Redesigning a minibinder against ribosomal RNA small subunit methyltransferase A

The starting design was a helical minibinder of 87 residues, modelled with its first and third helices against ribosomal RNA small subunit methyltransferase A from an Oscillospiraceae bacterium. All structures and outcomes here are computed predictions, and experiments might show otherwise.

Target sequence: MNLCDIRTVREILAAFGTETKKGFGQNFLINAAVPEGIADACCDDRDSVIVEIGPGIGCLTAELAKRYKRVIAFEIDRTLIPVLKYTLGSYSNVEVINADILKVDLVEVLREKAAGERVSVCANLPYYITTPILMRLLECGYPFDSITVMVQREVADRLCAAPGSADYGAITASLCYYGAPKKLFTVTAGNFMPAPKVDSAVVRIDLWRDKPVKPQSPELFFKVIRAAFGQRRKTLTNALSTAFPELSKDALTAAVTSCGHDARIRGERLSTAEFAVLADALLPLLS

Starting binder sequence: MSYVDVLYKLLEWLYEKSEELKENYKEVIEQLIKQYKEHKEKYGDKENTEESKYLFRAMIEYLKFQIFLYDIDEEEVKKEIKKLEEL

On the binder's first helix, Leu11 and Tyr15 lay against target Tyr128 and Tyr127, respectively. The third helix set Tyr54, Tyr62, Phe65 and Phe68 along a largely nonpolar stretch of the target, while its Glu50 and Arg57 formed salt bridges with target Lys103 and Asp100. In the following loop, binder Asp71 paired with target Arg158 and Arg232. Each trial was made from, and compared with, the best design so far, called the template.

The first trial assessed Y54F, and its predicted binding was much stronger than that of the starting design. Both rings packed against target Ile76, Asp100, Leu102 and Ile129. Burying a hydroxyl without a good hydrogen-bond partner is costly, so removing it probably suited this mostly hydrophobic site. Elsewhere, binder Glu12 and Tyr15 gained contact with target Tyr128, and binder Glu51 with target Ile76. The Y54F variant became the template.

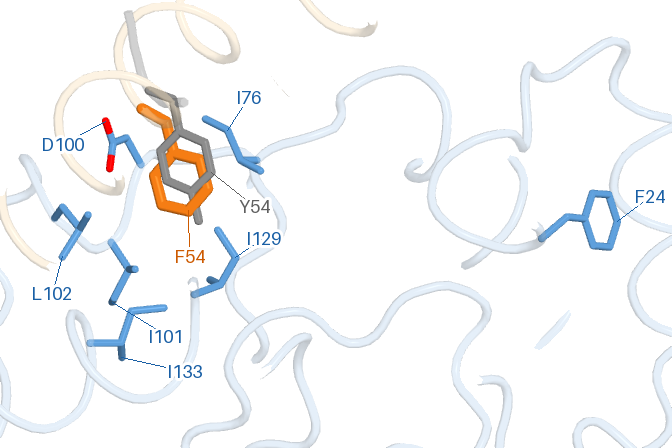
Y54F among target Ile76, Asp100, Leu102 and Ile129, with the old side chain gray, the new one orange and target residues blue. Dashes in these pictures mark polar contacts in a single prediction; the text counts only contacts that most of the models share.

When the binder carried E12T/F68I, its predicted affinity fell sharply. Binder Glu12 had hydrogen-bonded to target Tyr128, and binder Phe68 had rested against target Met135, Ala170, Ile171, Ser174 and Arg226. The variant could not be placed reliably on the target. Both new side chains are smaller and branch at the β-carbon, which helices tend to disfavor, but neither substitution could be blamed individually. Neither was kept.

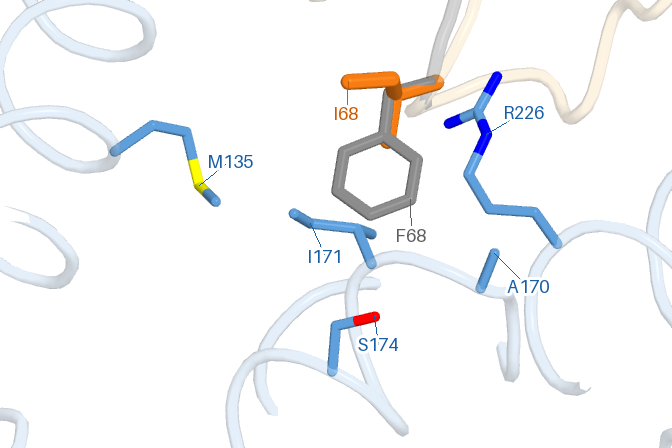
F68I beside target Met135, Ala170, Ile171, Ser174 and Arg226.

The binder with D71G was a weaker predicted hit than the template. Besides its salt bridges to the two target arginines, Asp71 had hydrogen-bonded to the backbone of target Ala170 and packed against target Phe229. Glycine, having no side chain, only grazed target Arg226 and Gly230. Losing this polar anchor was the likely cause, and Asp71 was retained.

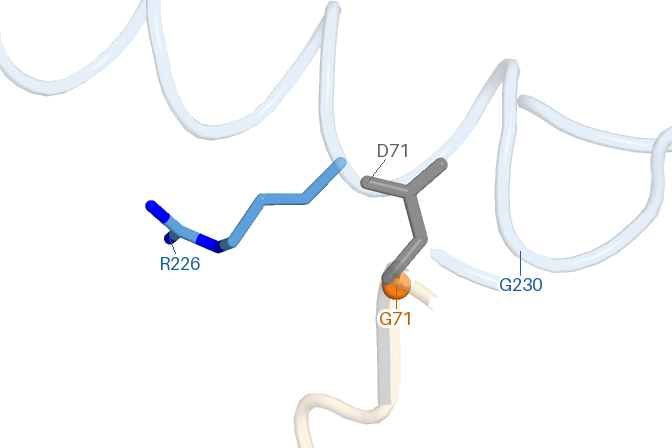
D71G near target Arg226 and Gly230, with the old binder superimposed on the new pose.

With E61Y, affinity was predicted to stay about where it was. Binder Glu61, on the third helix, had touched target Pro132, and the tyrosine reached target Leu102 and Arg136 as well. The wider contact brought no clear benefit, for reasons the structure left unexplained, and the template was unchanged.

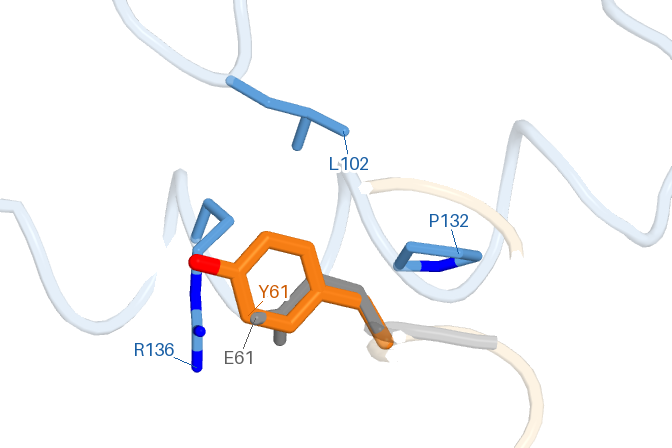
E61Y beside target Leu102, Pro132 and Arg136.

The next substitution was D71F, and computed binding worsened greatly. No dependable bound arrangement emerged, so the contacts of the new ring were unknown. Phenylalanine can replace neither the aspartate's salt bridges nor its hydrogen bond, and its bulk may also have been hard to accommodate between the target arginines. It was discarded.

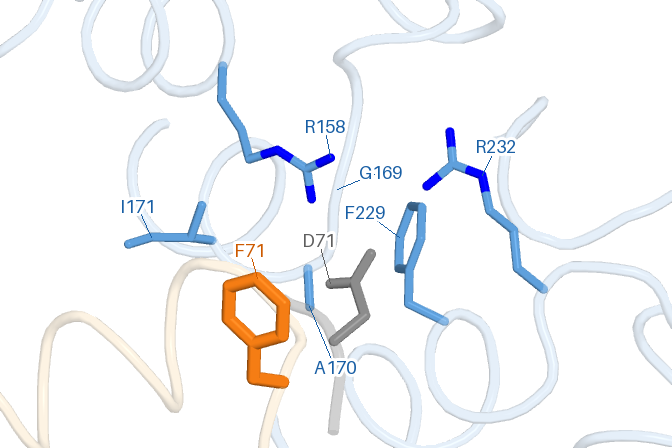
D71F superimposed on the template's pose, near target Arg158, Ala170, Phe229 and Arg232.

For the E50I variant, modelled binding was on par with that of the template. Binder Glu50 gave up its salt bridge to target Lys103, and the isoleucine merely brushed target Ile76 and Asp100. That bridge apparently contributed little, as often happens when water competes for both charges. The template kept Glu50.

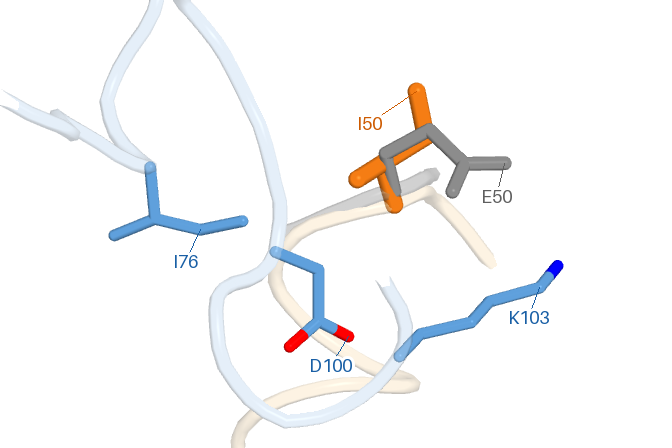
E50I near target Ile76, Asp100 and Lys103.

When the binder carried F65V, its computed affinity fell. From the third helix, Phe65 had reached target Thr131, Met135, Val155 and Ile171, whereas valine met only target Thr131 and Pro132. Both side chains are hydrophobic, so this site seemed to need reach as well as nonpolar character. Phe65 stayed.

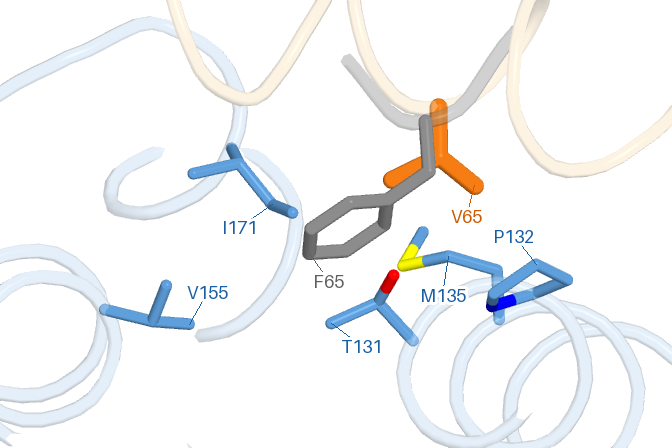
F65V among target Thr131, Pro132, Met135, Val155 and Ile171.

The binder with F54Y/D71N was predicted to be a far weaker hit than the template. Tyr54 kept the same target neighbors, but packing that binder Glu12 and Glu51 had gained in the first trial disappeared. Asn71 preserved the hydrogen bond to target Ala170 and the contact with target Phe229 but, being neutral, lost both salt bridges. Because F54Y undid a large earlier gain, the cost of removing the charge could not be judged separately. The pair was not adopted.

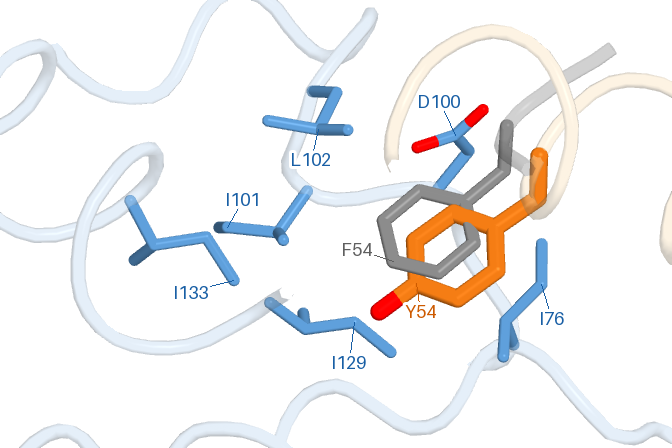
F54Y among target Ile76, Asp100, Leu102 and Ile129.

With F65Y/D71L, affinity was expected to decrease steeply. The variant had no reliable placement on the target. Tyrosine may have brought a hydroxyl into the nonpolar surroundings of binder Phe65, while leucine, though similar to aspartate in shape, offered no charge to target Arg158 and Arg232. The result agreed with the other losses at position 71, although either substitution could have contributed. The template stood.

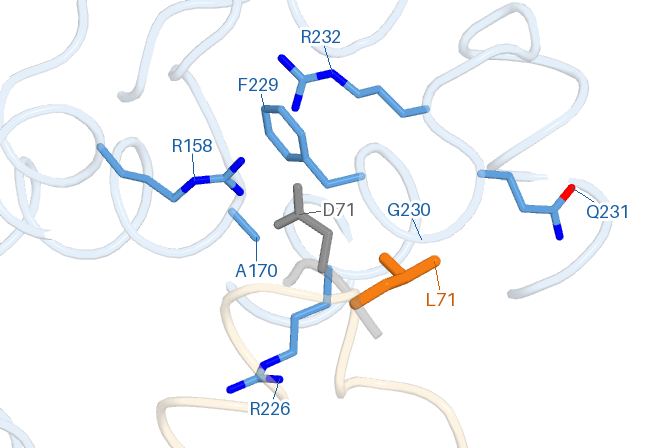
D71L superimposed on the template's pose, near target Arg158, Ala170, Phe229 and Arg232.

The substitution examined next was Y62Q, and predicted binding held about level. Like the tyrosine before it on the third helix, Gln62 lay against target Tyr128 and Pro132, and its amide added a hydrogen bond to target Thr131. Binder Tyr8 also came into contact with target Ile129. An aromatic ring thus seemed dispensable at position 62, but without a clear gain the template remained as it was.

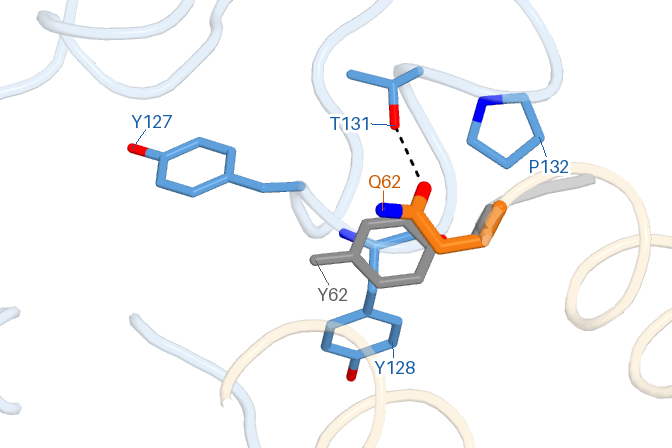
Y62Q beside target Tyr127, Tyr128, Thr131 and Pro132.

For the L11P variant, predicted binding was much weaker than that of the template. Leu11 had packed against target Tyr128. Proline touched both that ring and target Tyr127 and made a backbone hydrogen bond to target Gln152, but binder Tyr15 lost its packing against both target tyrosines, and binder Glu12 against Tyr128. Proline lacks the amide hydrogen that a regular helix needs, and it may have distorted or shifted the first helix. It was rejected.

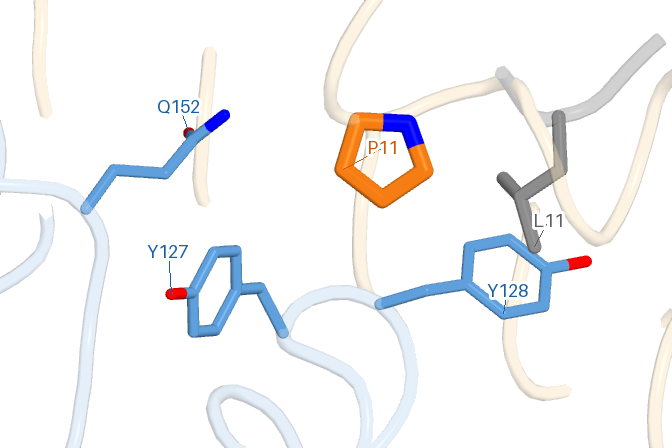
L11P near target Tyr127, Tyr128 and Gln152, with the old binder superimposed on the new pose.

When the binder carried L11V, its modelled affinity dropped markedly. Valine still touched target Tyr128, yet binder Glu12 and Tyr15 again ceased to pack against that ring. A new salt bridge between binder Glu16 and target Lys197, also seen with proline, did not compensate. Together, the two trials suggested that the longer, helix-favoring leucine positioned its neighbors against the target. Leu11 was kept.

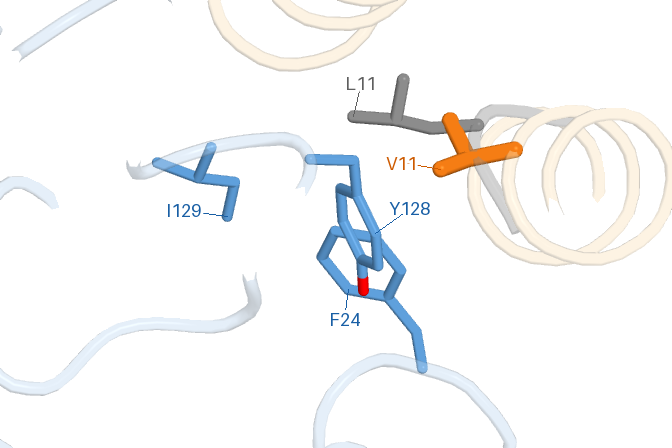
L11V beside target Phe24, Tyr128 and Ile129.

The binder with Y62Q/F68L was a stronger predicted hit than the template. Gln62 again hydrogen-bonded to target Thr131 and touched target Pro132, though no longer Tyr128. Leu68 gave up the phenylalanine's contacts with target Met135, Ala170 and Ser174, kept those with Ile171 and Arg226, and formed a main-chain hydrogen bond with the backbone of Ile171. Binder Tyr8, Ala58 and Glu61 gained contacts with target Ile129, Pro132 and Leu102, respectively, so the smaller side chains may have let the helices settle closer. Since Y62Q alone had been neutral, the gain presumably came from F68L or from the combination. Both were carried into the new template.

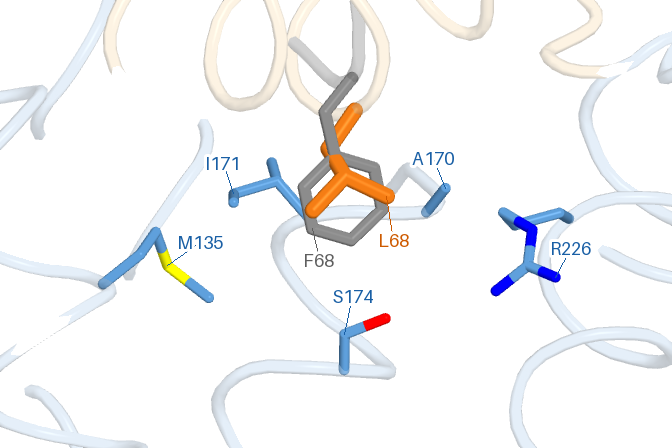
F68L beside target Met135, Ala170, Ile171, Ser174 and Arg226.

With Y3A, affinity was predicted to remain much the same. Neither tyrosine nor alanine made a lasting contact with the target from this position near the start of the first helix, which probably explained the tolerance. The substitution was not carried forward.

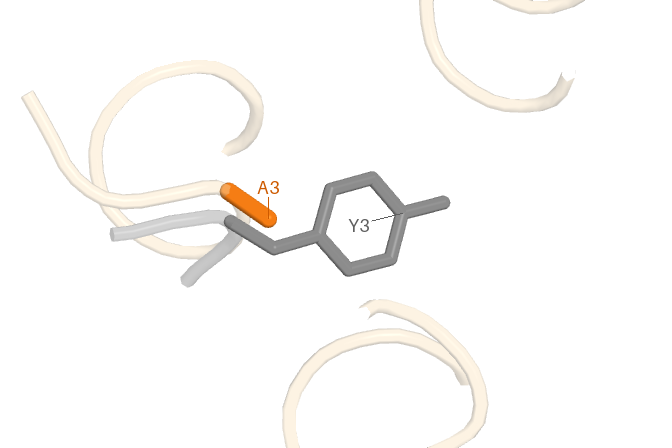
Y3A on the binder, with no target residue close enough to be drawn.

The best design overall was Y54F/Y62Q/F68L. Its interface was modelled with confidence, and its predicted binding was far stronger than that of the starting design.

Final binder sequence: MSYVDVLYKLLEWLYEKSEELKENYKEVIEQLIKQYKEHKEKYGDKENTEESKFLFRAMIEQLKFQILLYDIDEEEVKKEIKKLEEL

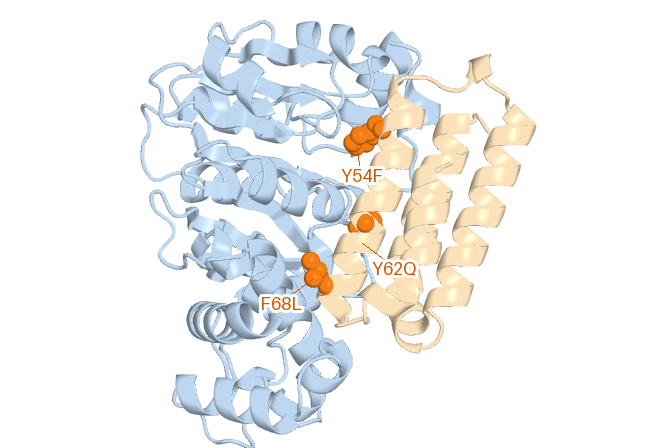
The final complex, with the target pale blue, the binder pale orange and the side chains introduced by Y54F/Y62Q/F68L as orange spheres.

For this target, the predictions favored well-fitted hydrophobic side chains together with an acidic anchor. The binder fared best with phenylalanine at position 54 against target Ile76, Leu102 and Ile129, another at 65 reaching target Met135, Val155 and Ile171, and leucine at 11 against target Tyr128. Aspartate at 71 supplied the anchor, retaining its bonds to target Arg232 and the Ala170 backbone in the final model. Leucine at 68 beside target Ile171 was favored in company with glutamine at 62, which hydrogen-bonded to target Thr131. Binder positions 3, 50 and 61 tolerated the changes tried. The predictions argued against a hydroxyl on the ring at 54, a short side chain at 65, valine or proline at 11, and giving up the aspartate at 71.